Designing a minibinder against a chagasin domain protein from Halteria grandinella

The starting design is a helical minibinder of 90 residues that lays its second and third helices against the target, the proteinase inhibitor I42 chagasin domain-containing protein of Halteria grandinella. Every structure and every effect on binding described here is predicted by computation, not measured.

Target sequence: MVKASTTTYLVFSIILLASLSHAQTTVTLDLSDHTQLIYDEVVTLSKGDTLELILKENPSTGYIWQILDELALPSQLTLRASQHVASENRRGAVGTAGVRKFLITAIEEGEGEFKIVHGRSWEIKAKLERGEDVSESVGKVIRFKVSAEVPDKGL

Starting binder sequence: NDFLELLEELFGEELVEEFVELVEDFKKFGKENGDDEAVREEFRKQIKLFFRNYYLNNPDISDDEYEMILEEFEEYWEYIEEEFEEAANQ

Predicted structure:
């Protein structure tokens, strides 16, 4: 039968291309001016997305943002990078302040929260070695939801 | 002293003031909490990151100048460590 029609191949091709062309998204959450412990909104991600989380810090005081292994990200999320980036707007004080950038990839569906410590790493190290609770050093709580991967919204 | 003069020349007085204050806070932490090798090494690591951040964010600092800071810091670290141990052991 010759009639595995052009339409049938076109439909399979479109379905295959849609599946292969699903875009991964970077969601930027800039909290550099957010001072409260709990971020008010739920961060919505699709599986495969990356969250770029930005927090203000000044390492010259010793205080940095940290995602501790002892307060590990939930299994839906994985940390890809943590780095300090200098302020883009220099105001005569070179390298004294800037932001912490975390790159966090959503790898499984689900919802939850994670905690970010703000503190001096040697002081936190001391607490961990004594088996002391570090929850008082938590400076940010982020709630999230990871949904299934969604095809491109080409409506 | 020689290290602090080098820091002032390369990074300016404000950085030196911040660094000195950070070292004083570290010694105070040791006095209040006692001596711990892992804590000393964590502080040493954070100081090196502190200098690296300044270097990366300051295009006027050459690679050679940065390496000089790291070399001089290693000698100055012995002084910091001695003072921390003294403060922590009272």
């Amino acid at each position: 039968m010759v009639k595995a029609s052009t339409t049938t191949y076109l439909v399979f091709s479109i379905i295959l291309l849609a599946s292969l062309s699903h875009a991964q998204t970077t969601v930027t959450l800039d909290l550099s001016d957010h001072t409260q412990l709990i971020y008010d909104e739920v961060v919505t991600l699709s599986k495969g997305d990356t969250l770029e989380l930005i927090l203000k810090e000044n390492p010259s005081t010793g205080y940095i943002w940290q995602i501790l292994d002892e307060l590990a990200l939930p299994s839906q999320l994985t940390l890809r990078a943590s780095q300090h980036v200098a302020s883009e707007n220099r105001r005569g004080a070179v390298g004294t302040a800037g932001v912490r950038k975390f790159l966090i990839t959503a790898i499984e569906e689900g919802e939850g929260e994670f905690k970010i410590v703000h503190g001096r790493s040697w002081e936190i190290k001391a607490k961990l070695e004594r088996g002391e609770d570090v929850s008082e050093s938590v400076g940010k709580v982020i709630r999230f939801k990871v949904s299934a991967e969604v095809p491109d919204k080409g409506l | 002293n020689d290290f602090l003069e080098l820091l002032e020349e390369l990074f300016g007085e404000e950085l030196v003031e911040e660094f000195v204050e950070l070292v004083e806070d570290f010694k105070k932490f040791g006095k209040e909490n006692g001596d711990d090798e892992a804590v000393r090494e964590e502080f040493r690591k954070q100081i090196k990151l502190f200098f690296r951040n300044y270097y990366l964010n300051n295009p006027d600092i050459s690679d050679d100048e940065y390496e000089m800071i790291l070399e001089e810091f290693e000698e100055y670290w012995e002084y910091i460590e001695e003072e921390f141990e003294e403060a922590a052991n009272q």

At one end of the interface, binder Leu22, Phe26, Glu42, Phe43 and Gln46 surround target Trp122. Nearby, binder Asp25 forms a salt bridge with target Arg120, and binder Asn33 hydrogen bonds to target Arg130. The binder's third helix then runs past target Pro59 and Ser60 toward His84, Ala86 and Gly95. All mutations are in the binder, and each trial is built on and compared with the current lead, initially this design.

Trial 1 changes aspartate 25 to glutamate, alanine 38 to serine and valine 39 to alanine, and is predicted to bind worse. Glu25 keeps the salt bridge to target Arg120, and Ser38 gains a hydrogen bond to target Glu129. Ala39 touches target Trp122 instead of Ala126, so lost hydrophobic bulk may outweigh the added polar contact. The mutations are dropped.

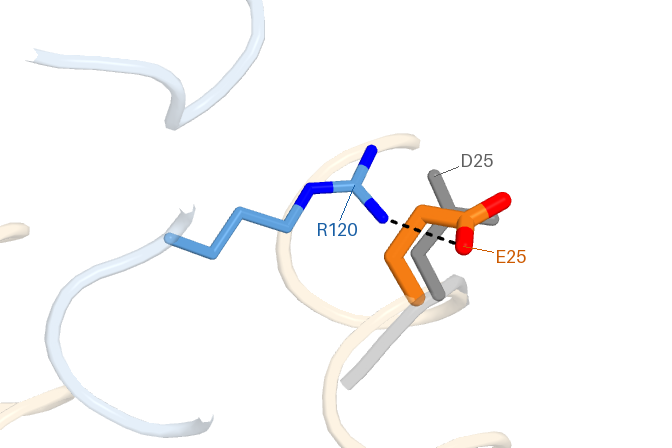
Aspartate 25 to glutamate beside target Arg120, with the old side chain gray, the new one orange and the target blue. In every panel, a dashed line is a polar contact in that particular model; the description keeps to bonds found in a majority of the models.

Trial 2 combines phenylalanine 29 to isoleucine, glutamine 46 to serine and asparagine 53 to glutamine. It comes out far behind in the prediction and is discarded. In the current lead, Phe29 rests against target Glu123 and Ala126, while Gln46 reaches target Ser121 and Trp122. Smaller side chains may fall short of these partners, but the variant cannot be placed reliably enough to tell.

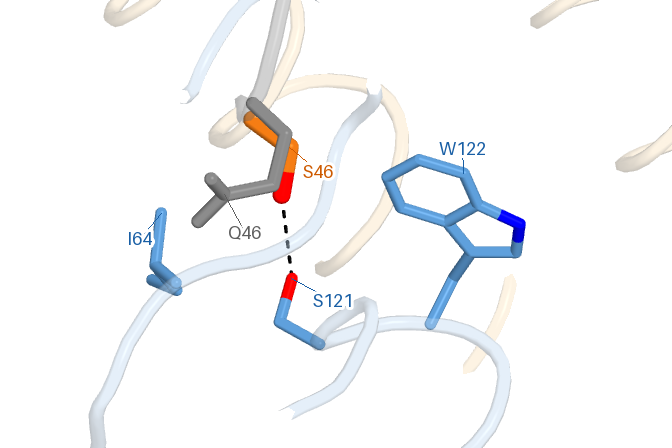
Glutamine 46 to serine, with target Ile64, Ser121 and Trp122.

Trial 3 changes glutamate 14 to asparagine, glutamate 18 to aspartate and phenylalanine 50 to leucine. The variant is predicted to bind better and becomes the current lead. Asp18 keeps the hydrogen bond to target Ser60 and now also nestles against it. Leu50 retains target Ser60 but releases Pro59, and Asn14 just grazes target Val94. The binder shifts, bringing its Ala38 onto target Lys125 and its Asn57 off target Ala86. The smaller side chains may let it settle more closely around target Ser60, though no mutation can be credited alone.

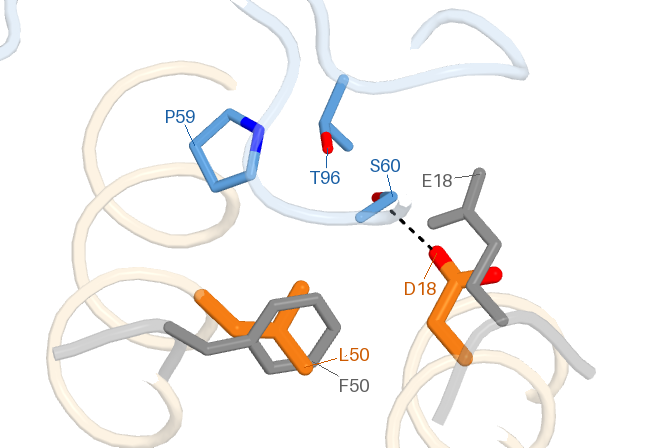
Phenylalanine 50 to leucine and glutamate 18 to aspartate, with target Pro59, Ser60 and Thr96.

In trial 4, aspartate 25 to glutamate, glutamate 42 to arginine and leucine 56 to valine give far worse predicted binding, and the current lead stands. No dependable binding arrangement emerges. Binder Glu42 normally hydrogen bonds to target Ser121 and lies against Lys125, so an arginine there plausibly brings charge repulsion. Binder Leu56's contact with target Val85 may also suffer.

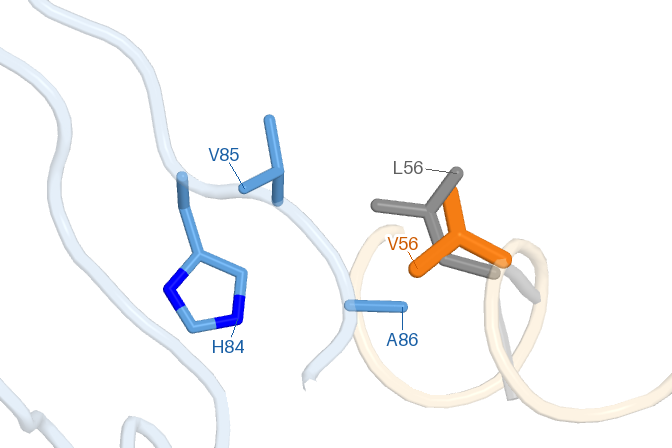
Leucine 56 to valine, overlaid on the earlier pose, with target His84, Val85 and Ala86.

Trial 5 makes a single mutation, asparagine 53 to isoleucine, and comes out ahead in the prediction. Asn53 hydrogen bonds to target His84 and the backbone of Thr96. Ile53 gives up those bonds while staying against target Pro59, His84 and Thr96, and a shift in pose brings binder Leu50 onto target Pro59 and Thr96. The rings and methyl group of this patch apparently reward hydrophobic contact more than hydrogen bonds, which must compete with water. Ile53 is carried forward.

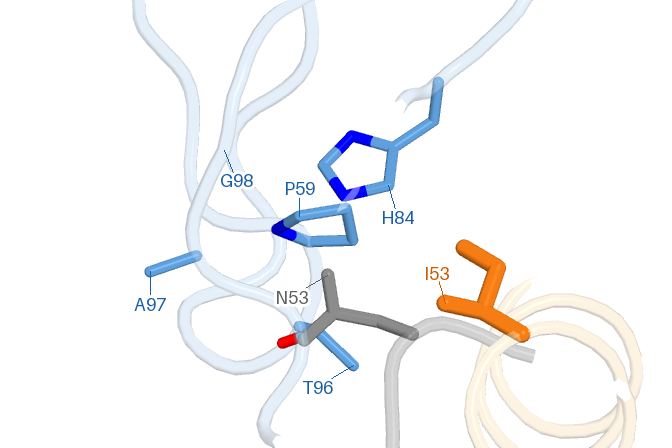
Asparagine 53 to isoleucine, with target Pro59, His84 and Thr96.

Trial 6 changes leucine 22 to isoleucine, phenylalanine 26 to tyrosine and aspartate 36 to isoleucine. It is predicted to bind much worse and is set aside. Removing Asp36 should relieve repulsion from target Glu129, but binder Leu22 and Phe26 both touch target Trp122, where altered branching or an added hydroxyl may fit poorly. The variant's position is too uncertain to confirm this.

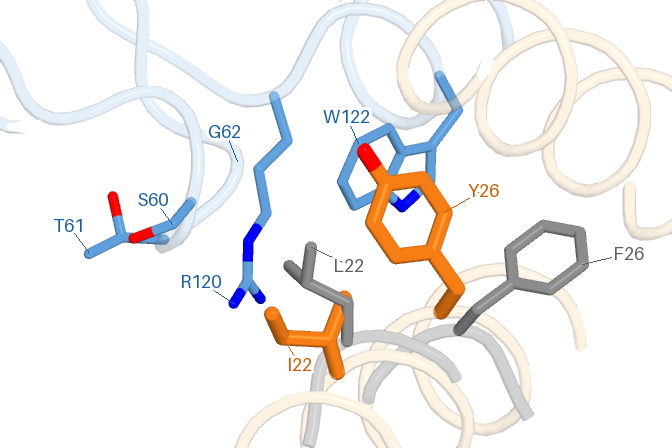
Leucine 22 to isoleucine and phenylalanine 26 to tyrosine, overlaid on the earlier pose, with target Thr61, Arg120 and Trp122.

Trial 7, asparagine 57 to glutamine, leaves predicted binding about the same. The longer amide touches target Ala86 instead of Val94, seemingly an even trade. The current lead keeps Asn57.

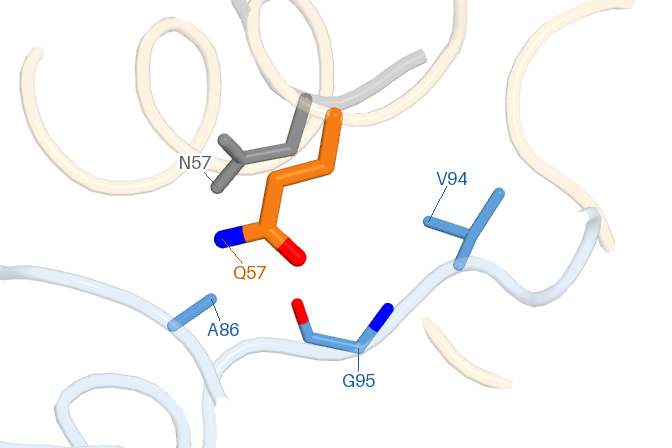
Asparagine 57 to glutamine, with target Ala86, Val94 and Gly95.

With phenylalanine 29 to lysine, valine 39 to tryptophan and glutamine 46 to tyrosine, trial 8 falls far behind in the prediction and is dropped. The complex has no trustworthy model. Binder Val39 and Gln46 already fit against target Trp122, so large rings may crowd it, while Lys29 puts a charge where an aromatic ring meets target Glu123 and Ala126.

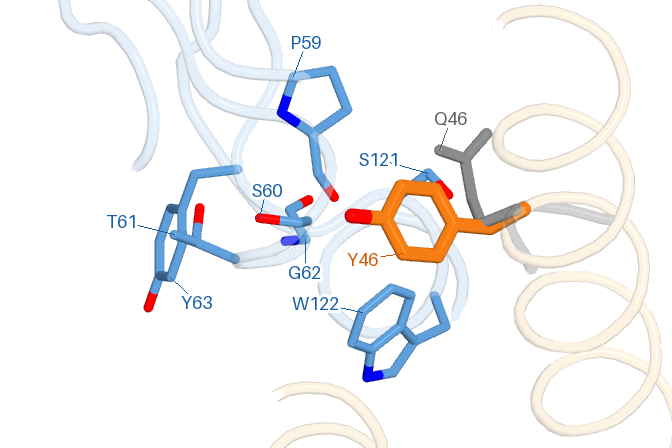
Glutamine 46 to tyrosine, overlaid on the earlier pose, with target Pro59, Gly62, Ser121 and Trp122.

Trial 9 changes leucine 22 to tyrosine, glutamate 42 to asparagine and phenylalanine 43 to methionine. Predicted binding is far worse, so none is kept. All the original residues touch target Trp122, and Glu42 also offers a negative charge near target Lys125. The enclosure around the tryptophan is probably disrupted, although where the variant sits is unclear.

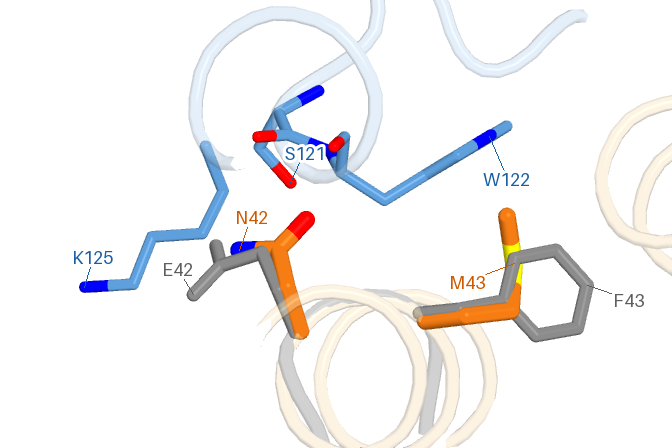
Glutamate 42 to asparagine and phenylalanine 43 to methionine, overlaid on the earlier pose, with target Ser121, Trp122 and Lys125.

Trial 10 combines glutamine 46 to histidine, leucine 49 to phenylalanine and asparagine 57 to glutamine. It is predicted to bind better, and all three join the current lead. His46 trades a hydrogen bond to target Ser121 for one to the backbone of Pro59, and lies against Pro59, Gly62 and Trp122. Binder Leu49 has no consistent partner, whereas Phe49 reaches target Pro59 and His84. Binder Gln57 touches target Ala86 and Val94 and hydrogen bonds to the Gly95 backbone. Elsewhere, binder Phe29 gains target Trp122, and binder Tyr54 gains target Val94. Since Gln57 alone makes little difference in trial 7, the new rings against the proline are the likelier source of the gain.

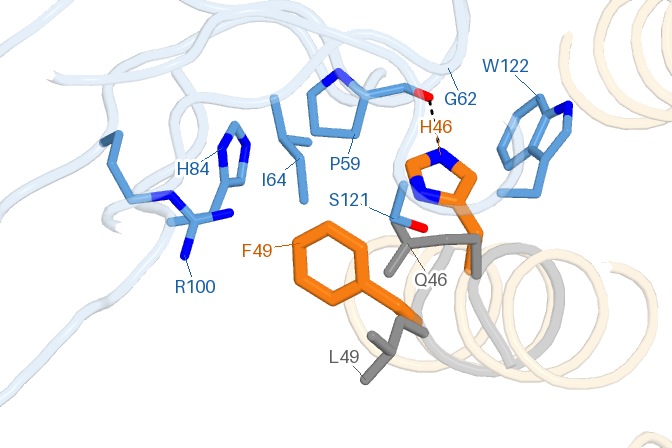
Glutamine 46 to histidine and leucine 49 to phenylalanine, with target Pro59, Gly62, His84 and Trp122.

Trial 11 changes alanine 38 to glycine, glutamine 57 to glycine and tyrosine 66 to phenylalanine. The prediction is roughly level, and the current lead stays. Both glycines merely brush the target, and position 66 makes no lasting contact either way. The hydrogen bonds from binder Gln57 to target Gly95 and from binder Asp18 to target Ser60 disappear, suggesting that neither is essential.

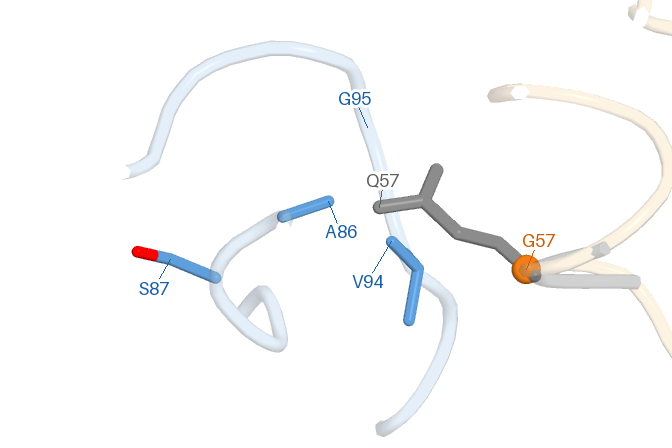
Glutamine 57 to glycine, with target Ala86, Val94 and Gly95.

In trial 12, glutamate 8 to arginine is predicted to bind about as well and is not adopted. Neither side chain engages the target from the binder's first helix, which probably explains why reversing the charge is tolerated.

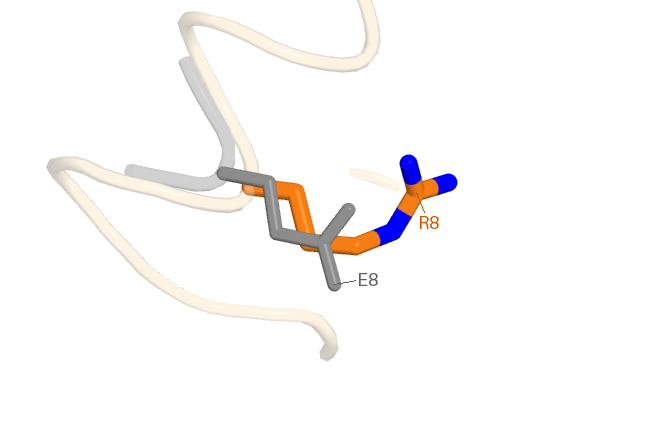
Glutamate 8 to arginine, with no target residue near enough to draw.

Trial 13 changes glycine 34 to aspartate, histidine 46 to methionine and phenylalanine 49 to tryptophan. It comes out far behind in the prediction and is rejected. Met46 and Trp49 keep the old neighbors and add target Ile64, but the hydrogen bond to target Pro59 is gone. Asp34 loses a faint contact with target Arg130 and may strain the binder's loop. Additional nonpolar contact does not guarantee a better prediction.

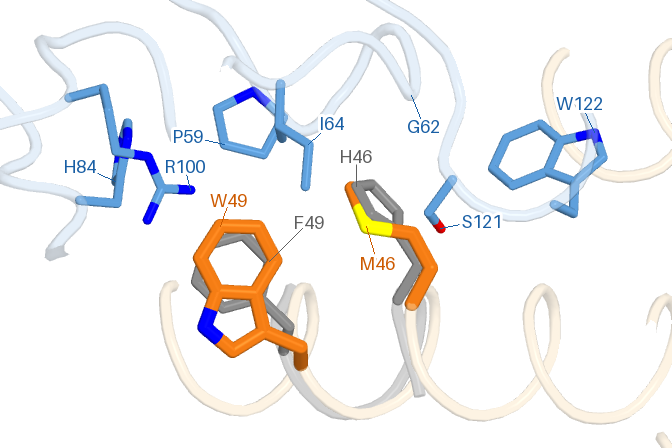
Histidine 46 to methionine and phenylalanine 49 to tryptophan, with target Pro59, Ile64, His84 and Trp122.

Trial 14 tests alanine 38 to glycine alone, and predicted binding is essentially unchanged. Without the methyl group, contact with target Lys125 becomes marginal, so it appears to contribute little. The current lead retains Ala38.

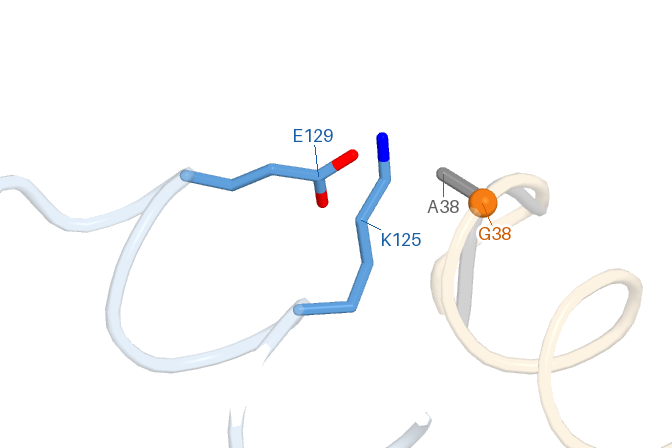
Alanine 38 to glycine, with target Lys125 and Glu129.

Leucine 22 to valine, phenylalanine 29 to valine and glutamine 57 to aspartate make up trial 15, which is predicted to bind far worse and is dropped. Its placement is unresolved. Valine is a weak helix former and probably cannot span target Trp122, Glu123 and Ala126 as binder Phe29 does. Binder position 57 tolerates glycine, so any harm there more likely comes from introducing aspartate than from losing glutamine.

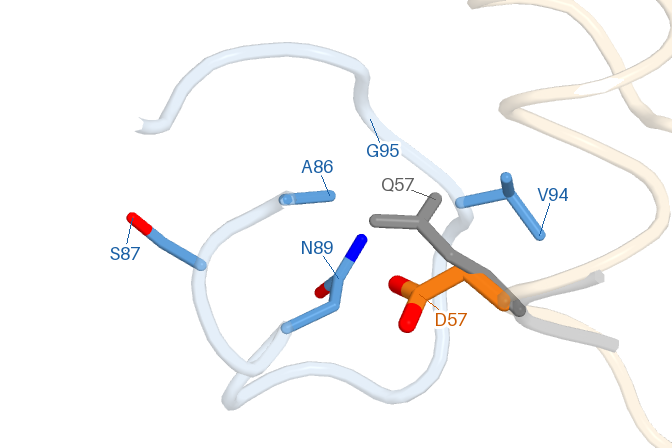
Glutamine 57 to aspartate, overlaid on the earlier pose, with target Ala86, Val94 and Gly95.

Trial 16 changes phenylalanine 11 to leucine, valine 39 to isoleucine and tyrosine 54 to isoleucine. In the prediction it roughly ties with the current lead, which is kept. Leu11 gains target Val94, while binder Ile39 still meets target Trp122 and Ala126, and binder Ile54 still meets target Val94 and Thr96. Some neighboring contacts lapse, but these hydrophobic replacements seem to preserve enough of the fit.

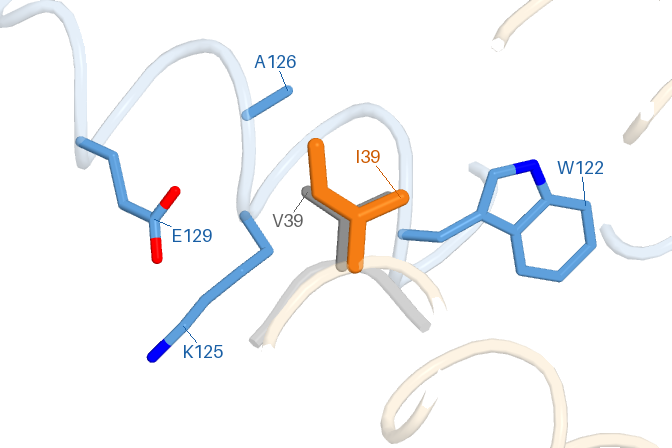
Valine 39 to isoleucine, with target Trp122, Lys125 and Ala126.

Trial 17 combines asparagine 33 to proline, phenylalanine 49 to valine and leucine 50 to alanine. It lands far behind in the prediction and is discarded. The binder shifts, and all three positions lose their hold on the target. Proline removes the hydrogen bonding to target Arg130 and may distort the binder's second helix, while the smaller Val49 and Ala50 no longer cover target Pro59.

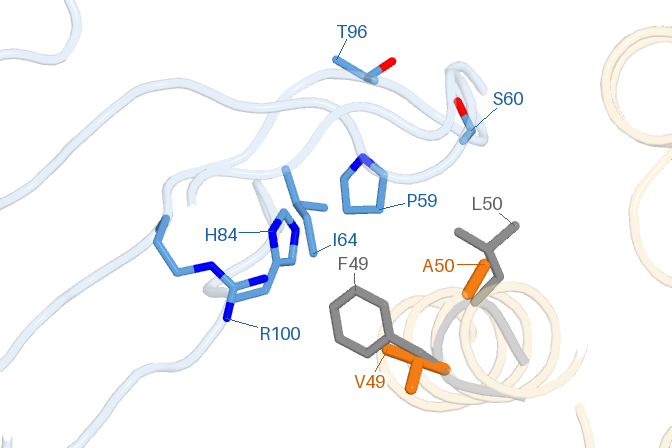
Phenylalanine 49 to valine and leucine 50 to alanine, with target Pro59, Ser60 and His84.

Trial 18 changes leucine 22 to glutamate, asparagine 33 to tryptophan and alanine 38 to tryptophan. The variant is predicted to bind much worse and is not kept. Trp33 spreads over target Lys127, Arg130 and Glu132 but retains only the backbone hydrogen bond to Arg130, and binder Trp38 meets target Lys125 and Glu129. Meanwhile, binder Asp18 loses target Ser60, and binder Asp25 no longer lies snugly against target Arg120. The added bulk may disturb the fit, or binder Glu22 may be costly as a charge in a formerly hydrophobic spot.

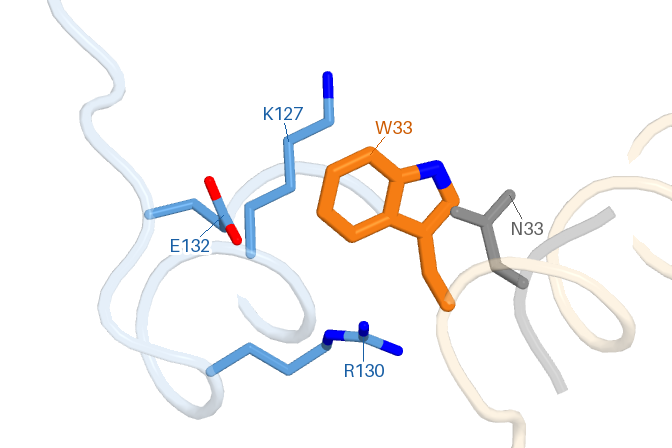
Asparagine 33 to tryptophan, with target Lys127, Arg130 and Glu132.

The best design overall comes from trial 10. It carries Asn14, Asp18, His46, Phe49, Leu50, Ile53 and Gln57, has a confidently modelled interface, and is predicted to bind far better than the start.

Final binder sequence: NDFLELLEELFGENLVEDFVELVEDFKKFGKENGDDEAVREEFRKHIKFLFRIYYLQNPDISDDEYEMILEEFEEYWEYIEEEFEEAANQ

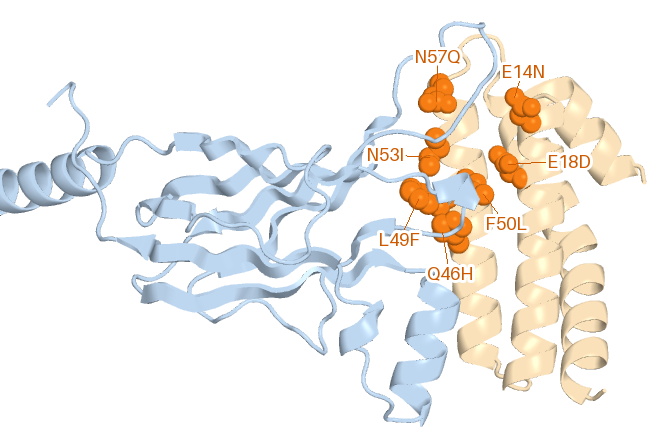
The final complex, with the target pale blue, the binder pale orange and side chains that differ from the start as orange spheres.

The predictions favor a binder that covers two neighboring patches. Around target Trp122, they favor aromatic rings at binder positions 26, 29 and 43, valine or isoleucine at 39, and leucine nearby at 22. Polar partners rim this patch: binder Asp25 for target Arg120, binder Asn33 for target Arg130, and binder Glu42 for target Ser121 and Lys125. Around target Pro59, His84 and Thr96, they favor the binder's hydrophobic Phe49, Leu50 and Ile53, the last being the only gain traced to a single mutation. Binder His46 links the patches with a ring that can also hydrogen bond to the target backbone.

Binder positions 8, 38, 54 and 57 allow some variation. The predictions disfavor crowding or shrinking the enclosure around target Trp122, placing a positive charge beside target Lys125, uncovering target Pro59, and giving up the side-chain hydrogen bonds at binder positions 33 and 46, though each of these cautions rests on mutations tested in combination.